The target, a minor tail protein from Rogerhendrixvirus: MADNTTESAGTEVSITNDLVARLQNELRKAQPFPDGTLIRFASVDPMTGQHYHYAALFAAGKWWFTGQGNKHFPTSATQSEFSALMVGRGHTIVGLEMATAFTPIEL

The starting design, a minibinder of 73 residues: MSRADRRRLQSLREKSIRLLAWSERLFAQEQGALAAAGGSESREGSRSRLRQLRSNIQAAQQLIAFFEALLAQ

Predicted structure:
């Protein structure tokens, strides 16, 4: 027979923590960006510590990558694929920044 | 937005609402436990859980607001 105890309360709190994290992850997957959204970031090689710099543009429902020695990122990714690339697969991502303003130029 | 995407967002919003309600119930229960606590170790445990639950309540409220905003697009 199971008793309600302080241990049971701690378990329920831990479960609510896990549910928050899971729902926050679902929110990140569900938030599309406007077309034209531009980010920059760097990938750090764990063996050498060297930084490789990248940018990605959100357009036509996808992220489009470019960058220095682009051997680690696909040409394009859906939002879900992008999220997985940013948090997994042995990459250490630093300096993840979104452009917030653009200055017009004349050509 | 597709019908499937809308249904998924509605499900996530509903889950966030249920999480908020559950966390609020746990918070109230833990407040009662703190008031009844007889020792400093027991009170410290209750205060730690209260801090965690307060954070979860705030997070759940934010999640609801964001899913509602996405549904309104």
């Amino acid at each position: 027979m199971a008793d309600n105890t302080t241990e049971s309360a701690g378990t329920e709190v831990s479960i609510t923590n896990d549910l928050v994290a899971r729902l926050q992850n679902e929110l990140r997957k569900a938030q599309p960006f406007p077309d034209g959204t531009l980010i920059r970031f760097a990938s750090v090689d764990p063996m050498t510590g060297q930084h490789y710099h990248y940018a990605a543009l959100f357009a036509a429902g996808k992220w489009w990558f470019t960058g220095q020695g682009n051997k680690h990122f696909p040409t394009s990714a859906t939002q879900s694929e992008f999220s997985a690339l940013m948090v997994g697969r042995g990459h250490t991502i630093v300096g993840l920044e979104m452009a917030t303003a653009f200055t017009p130029i004349e050509l | 937005m597709s019908r499937a995407d809308r249904r998924r967002l509605q499900s996530l919003r509903e889950k966030s609402i249920r999480l908020l309600a559950w966390s609020e119930r746990l918070f109230a229960q833990e407040q009662g436990a703190l008031a009844a606590a007889g020792g400093s170790e027991s009170r410290e445990g209750s205060r730690s859980r209260l801090r965690q639950l307060r954070s979860n309540i705030q997070a759940a409220q934010q999640l609801i607001a964001f899913f509602e905003a996405l549904l309104a697009q």

The site lay along a target helix, where A9, V13, T16, L19, V20, L23 and L27 formed a largely hydrophobic stripe edged by E12, N17, Q24 and E26. The binder laid two helices against it. Binder L19 and W22 from the first, and L53, L63, F66 and F67 from the second, covered the stripe, while binder N56 hydrogen-bonded near its middle and binder R8 formed a salt bridge with target E26. Every structure and every effect on binding described here was computed, not measured. Each mutant was made from, and compared with, the best design at that point, called the parent.

The first mutant combined L19V, L53N and L63Q. Binder L19 had rested on target T16, L19 and V20, binder L53 on target V13, and binder L63 on target L23, Q24 and L27. The result was a large predicted loss, and the binder could no longer be placed reliably on the target. Shortening one leucine and making two others polar probably removed too much hydrophobic cover, though the swaps could not be judged separately.

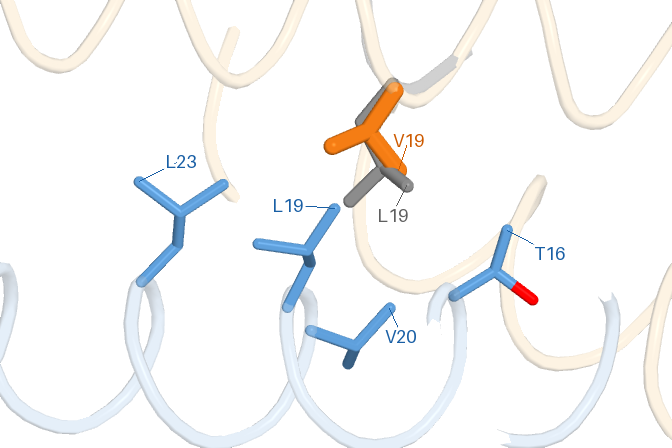
L19V beside target T16, L19, V20 and L23, with the mutant laid onto the parent's pose, the old side chain in gray, the new one in orange and target residues in blue. These views use one predicted model apiece and draw its polar contacts as dashes; only those that persist from model to model count as bonds in the text.

K15I, S16M and L53I came next. On the binder's first helix, K15 and S16 had only grazed target L23, while L53 on the second lay against target V13. This mutant was predicted to bind far more weakly. No dependable complex emerged to show why, but making the side chains near target L23 more hydrophobic was evidently not enough in this combination.

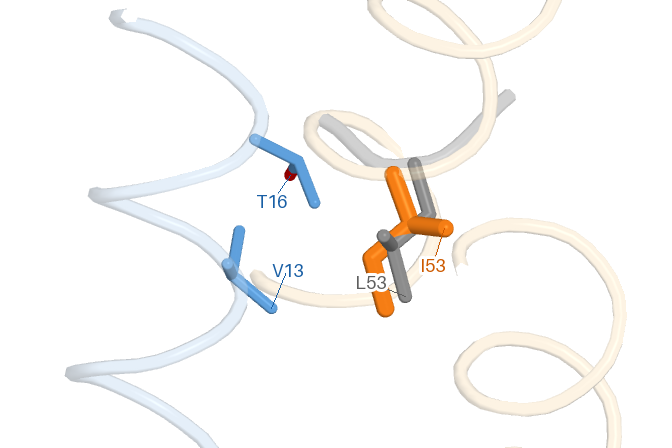
L53I with target V13 and T16, the mutant overlaid on the parent's pose.

L12I changed a first-helix leucine that leaned on target E26. It underperformed in silico. The isoleucine still met E26, and contacts even appeared elsewhere, from binder N56 to target R89 and from binder L63 and F66 to target V87. The contacts did not explain the loss, although the poorer fit of a β-branched residue in a helix may have contributed.

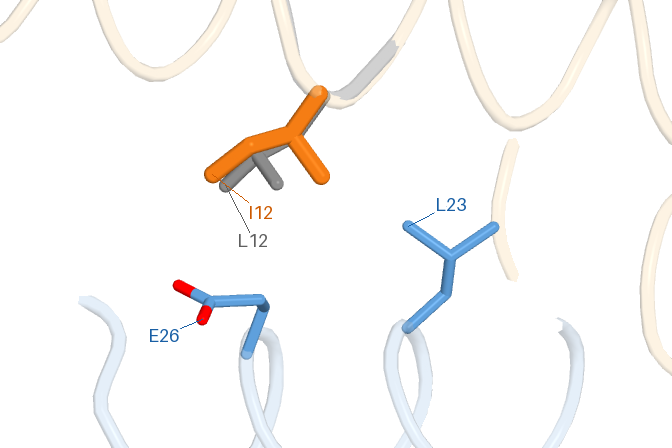
L12I near target L23 and E26, with the parent laid onto the mutant's pose.

Another mutant carried S16L, L26N and L53V. Binder S16 had been at the fringe of target L23, and binder L26 and L53 had covered target E12 and V13, respectively. Together the swaps were computed to be strongly unfavorable, leaving no well-defined binding mode. A polar residue at 26 and a shorter one at 53 may have loosened that end of the interface, but the added bulk at 16 could equally have been responsible.

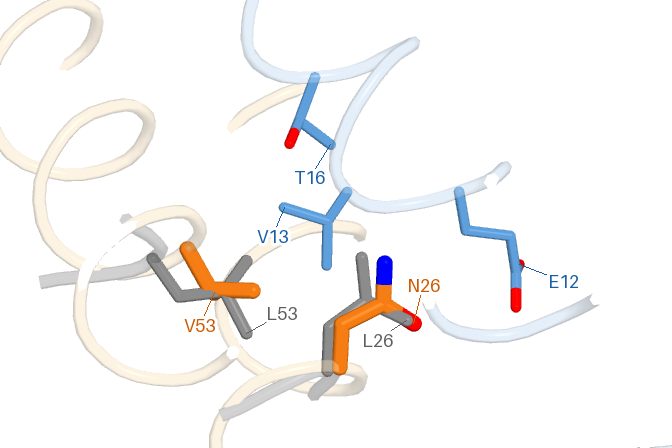
L26N and L53V on the parent's pose, with target E12, V13 and T16.

N56R was tried alone. From the binder's second helix, N56 had hydrogen-bonded to target T16 and N17 and pressed against N17 and V20. The swap was predicted to impair binding severely, and the binder's position became uncertain. Asparagine can both donate and accept hydrogen bonds close to its backbone; arginine, a much longer donor, probably could not reproduce that geometry between closely packed helices.

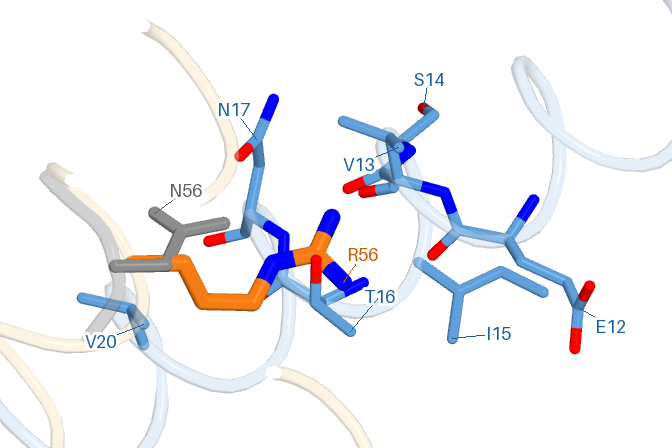
N56R on the parent's pose, among target residues including V13, T16, N17 and V20.

R49E, F66Y and L70E spanned the second helix. Binder R49 had lain across target A9 and V13, binder F66 had met target L27, and binder L70 had brushed target L27, A30, Q31 and P32. The combination gave a predicted loss. The binder shifted, with E49 keeping target V13 but not A9, Y66 touching target L27, Q31 and G61, and E70 only skimming G61. Binder L19 also picked up target L23. The new contacts may have reflected a less suitable seating, for which no single swap could be blamed.

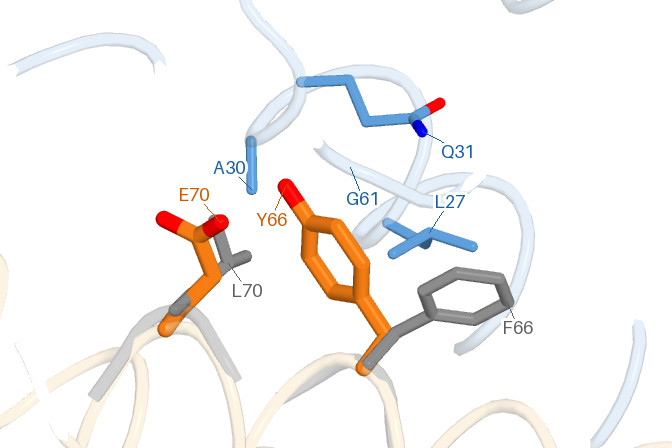
F66Y and L70E with target L27, A30, Q31 and G61, the parent overlaid on the mutant's pose.

S16D placed a carboxylate where the first-helix serine had lightly touched target L23. This mutant fell far short of the parent in silico and gave no trustworthy pose. The serine's sparse contacts may have concealed a tight space, where a larger group would be awkward and a charge beside leucine costly to strip of water.

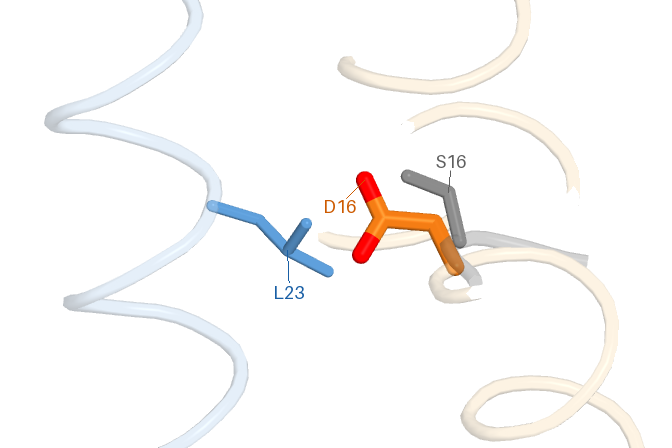
S16D beside target L23, shown on the parent's pose.

L26Y, Q58H and A59I were introduced together. Binder L26 had touched target E12; on the second helix, A59 had touched target V20 and Q58 had no lasting partner. The mutant outperformed the parent in silico and took its place, carrying all three swaps forward. Y26 reached target T16 as well as E12, I59 spanned target V20, Q24 and R89, and H58 remained unengaged. Binder K15 and L19 settled onto target L23 and binder S55 hydrogen-bonded to target R89, while binder W22 lost target E12 and binder L63 lost target Q24. The larger side chains at 26 and 59 plausibly filled unused space, though neither was tested alone.

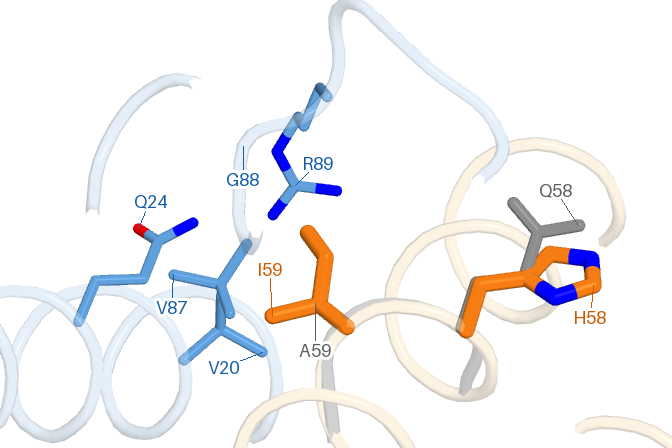
A59I and Q58H with target V20, Q24, V87, G88 and R89, the previous parent laid onto the mutant's pose.

On this parent came L19E, I59A and L70A. Binder L19 had been nestled among target T16, L19, V20 and L23, binder I59 against target V20, Q24 and R89, and binder L70 now against target F33. Binding was predicted to be much weaker, and no convincing arrangement was found. A glutamate in the middle of the hydrophobic stripe was the obvious suspect, but both alanines also took away packing surface.

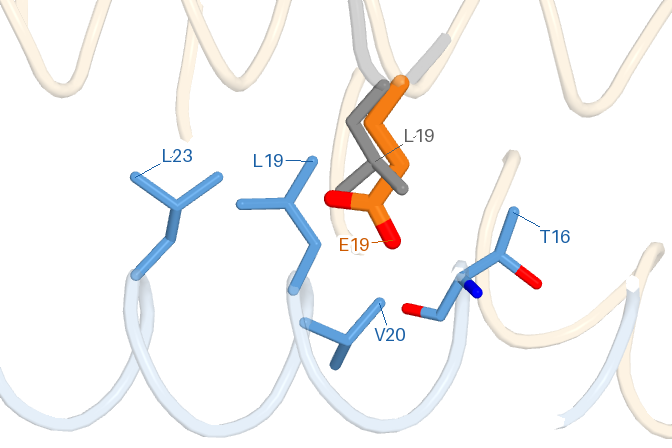
L19E on the parent's pose, facing target T16, L19, V20 and L23.

The next swaps were S23T, N56W and F66W. Binder S23, on the first helix, had made glancing contact with target T16. In this parent, binder N56 hydrogen-bonded to target T16, N17 and R89 and leaned on V20, and binder F66 occupied a pocket of target L27, F33, F82, M86, V87 and L96. A large predicted loss followed, without a reliable model of the complex. Tryptophan may have been too bulky for the polar site, the hydrophobic pocket or both.

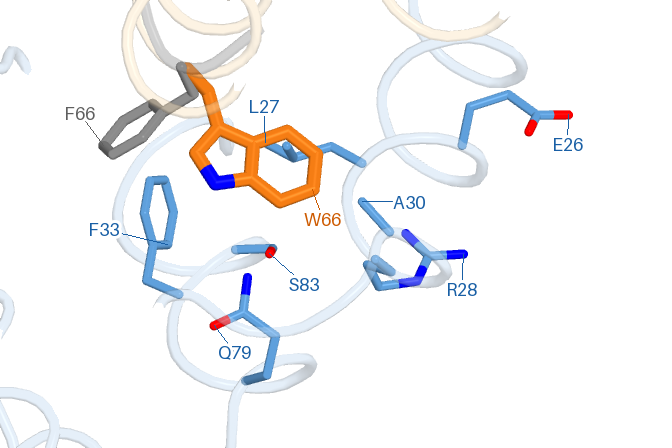
F66W on the parent's pose, with target residues including L27, A30, F33, Q79 and S83.

R25M altered a first-helix residue that had no persistent contact with the target. It was computed to be unfavorable. Methionine found no partner either, so the contacts offered no explanation; an effect on the binder's own surface charge or helix stability was possible.

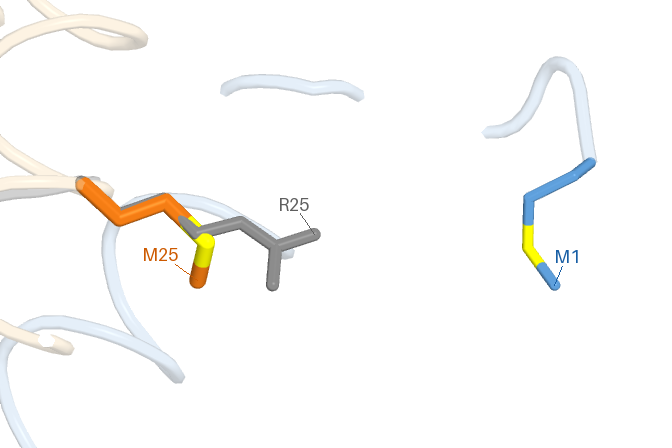
R25M shown with target M1.

K15E was then paired with the reversions Y26L and I59A. Binder K15 had rested on target L23, binder Y26 on target E12 and T16, and binder I59 on target V20, Q24 and R89. The mutant was predicted to bind more weakly. E15 kept target L23 and made a salt bridge with target R22, but L26 reached only target E12, and A59 only target V20. Binder W22 and L63 regained target E12 and Q24, respectively, whereas binder L19 lost target L23 and binder S55 and N56 lost their hydrogen bonds to target R89. The salt bridge apparently did not make up for the lost contacts. Since H58 was still present, this fitted the idea that 26 or 59 lay behind the earlier gain, without proving it.

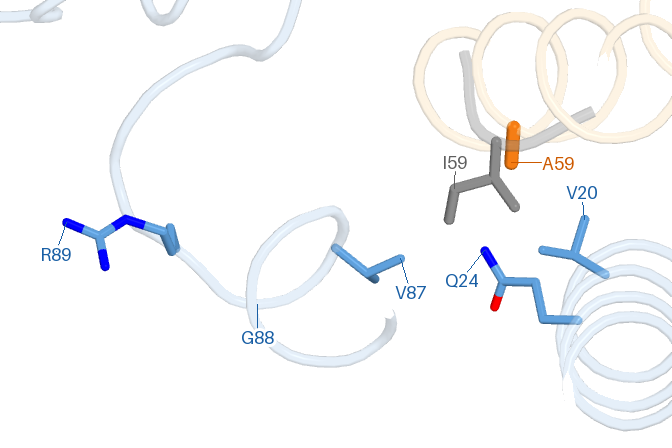
I59A with target V20, Q24, V87, G88 and R89.

S16L, Y26T and N56Q made up another mutant. Binder S16 had just reached target L23, binder Y26 had covered target E12 and T16, and binder N56 had linked target T16, N17 and R89. The set underperformed badly in silico, with no clear placement of the binder. Glutamine's extra methylene could have pushed the amide out of register, though crowding at 16 or loss of the ring at 26 could also have done the damage.

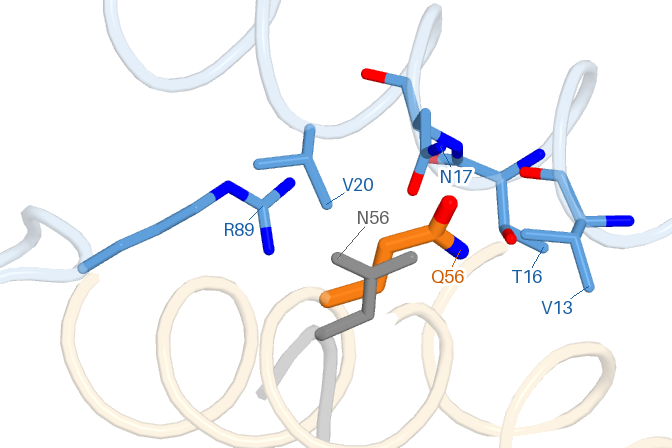
N56Q on the parent's pose, with target V13, T16, N17, V20 and R89.

I59Q changed only the isoleucine lying between target V20, Q24 and R89. The predicted loss was large. Glutamine still touched target V20, reached V87 and G88, and hydrogen-bonded to Q24, which binder L63 also regained. However, binder K15 left target L23 and binder N56 lost its hydrogen bond to target R89. The new hydrogen bond seemed poor compensation for putting an amide where a branched hydrocarbon had packed.

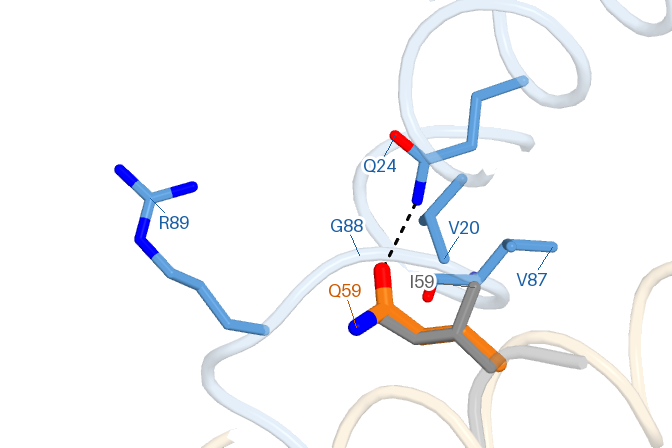
I59Q among target V20, Q24, V87, G88 and R89.

S16Y put an aromatic ring in place of the serine bordering target L23. It was computed to be highly unfavorable, and the complex could not be modelled with confidence. Aspartate and tyrosine had each done this alone, and methionine and leucine had appeared only in mutants with the same fate. All are larger than serine, so lack of room was the simplest common explanation.

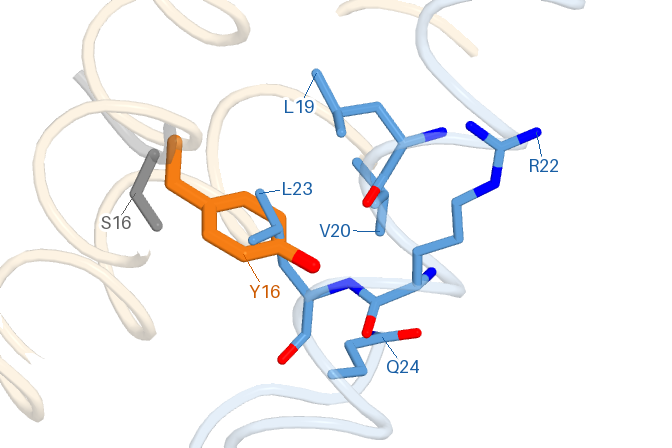
S16Y on the parent's pose, beside target L19, V20, R22, L23 and Q24.

Q62R replaced a second-helix glutamine that had lain against target V87 and I93 and hydrogen-bonded to the I93 backbone. The swap was predicted to improve binding, and this mutant became the parent. Arginine kept the packing against target V87 and I93, added M86, and exchanged the old hydrogen bond for bonds to the backbone of target M86, G88 and H91. Here a target helix ends in a loop, an arrangement that typically leaves carbonyl oxygens exposed. The guanidinium probably capped them while its aliphatic stem lay on the hydrophobic side chains.

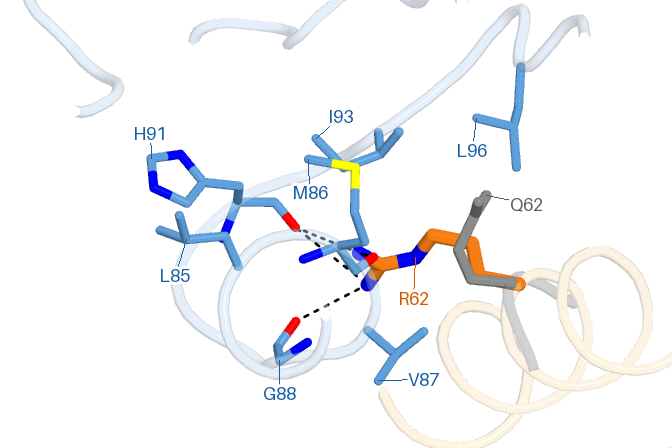
Q62R with target L85, M86, V87, G88, H91, I93 and L96.

R49Y changed the arginine early in the second helix that had stretched over target A9 and V13. The mutant was predicted to bind far more weakly, and no settled pose was obtained. A flexible chain may follow this surface better than a rigid ring, which would agree with glutamate having kept the V13 contact earlier. Loss of the positive charge, common to both swaps, may also have mattered.

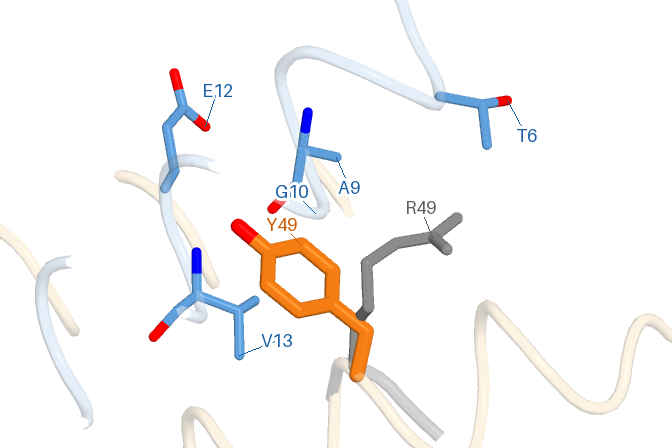
R49Y on the parent's pose, with target T6, A9, G10, E12 and V13.

D5N, R62I and A69W were tried together. Binder D5, near the N terminus, had brushed target Q31; binder R62 had held the backbone of target M86, G88 and H91; and binder A69, late in the second helix, had sat against target F33 and M98. These swaps were predicted to impair binding greatly. Neither N5 nor I62 kept a stable contact, W69 lay on target P34 instead, and binder S55, N56 and I59 all lost target R89. Isoleucine's side chain cannot hydrogen-bond, and tryptophan may have propped the helix away, so either could have released the target loop.

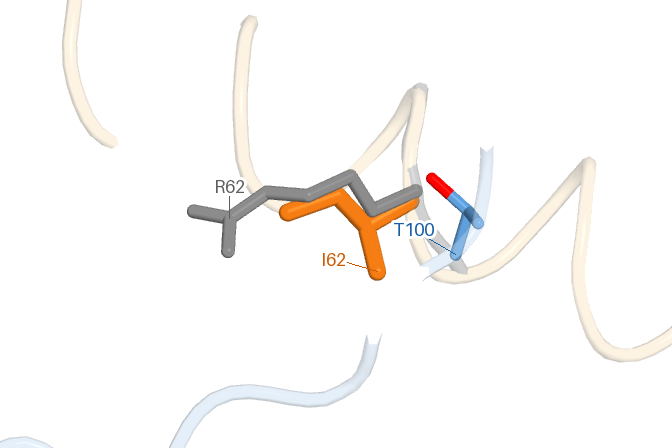
R62I with target T100, the parent laid onto the mutant's pose.

The best design overall carried L26Y, Q58H, A59I and Q62R, and was predicted to bind far more tightly than the start: MSRADRRRLQSLREKSIRLLAWSERYFAQEQGALAAAGGSESREGSRSRLRQLRSNIHIAQRLIAFFEALLAQ

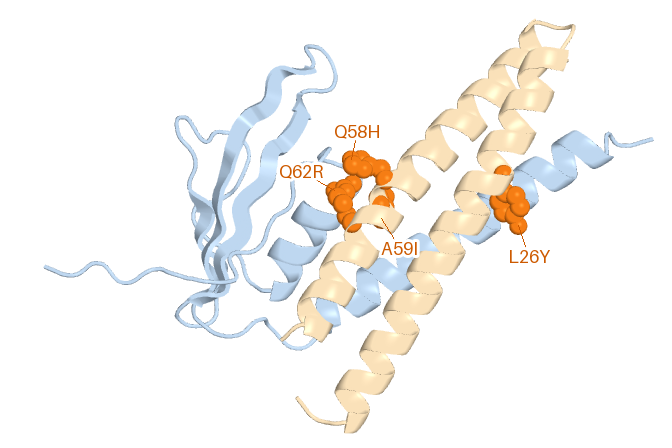
The whole final complex, with the target in pale blue, the binder in pale orange and the side chains that differ from the start as orange spheres.

The predictions favored a binder that covered the target's hydrophobic stripe and also engaged the neighboring segment from target M86 to I93. The nonpolar core used leucines at binder 19, 53 and 63, with binder F66 in the pocket between target L27, F33 and V87, although these positions were only ever changed alongside others. Single swaps argued more directly for a short amide, N56, to link target T16, N17 and R89; a branched hydrophobe, I59, over target V20; and a long hydrogen-bond donor, R62, for the backbone of target M86, G88 and H91. Toward the edges, the predictions preferred leucine at binder 12 and arginine at 25 and 49, with less direct support for tyrosine at 26 and alanine at 69.

They disfavored polar or charged replacements in the core, anything tried that was larger than serine at binder 16 or asparagine at 56, and a ring at 49. Extra contacts alone were a poor guide, since mutants that gained a salt bridge or hydrogen bond still underperformed in silico when they gave up the hydrophobic side chain at 59 and the bond from binder N56 to target R89.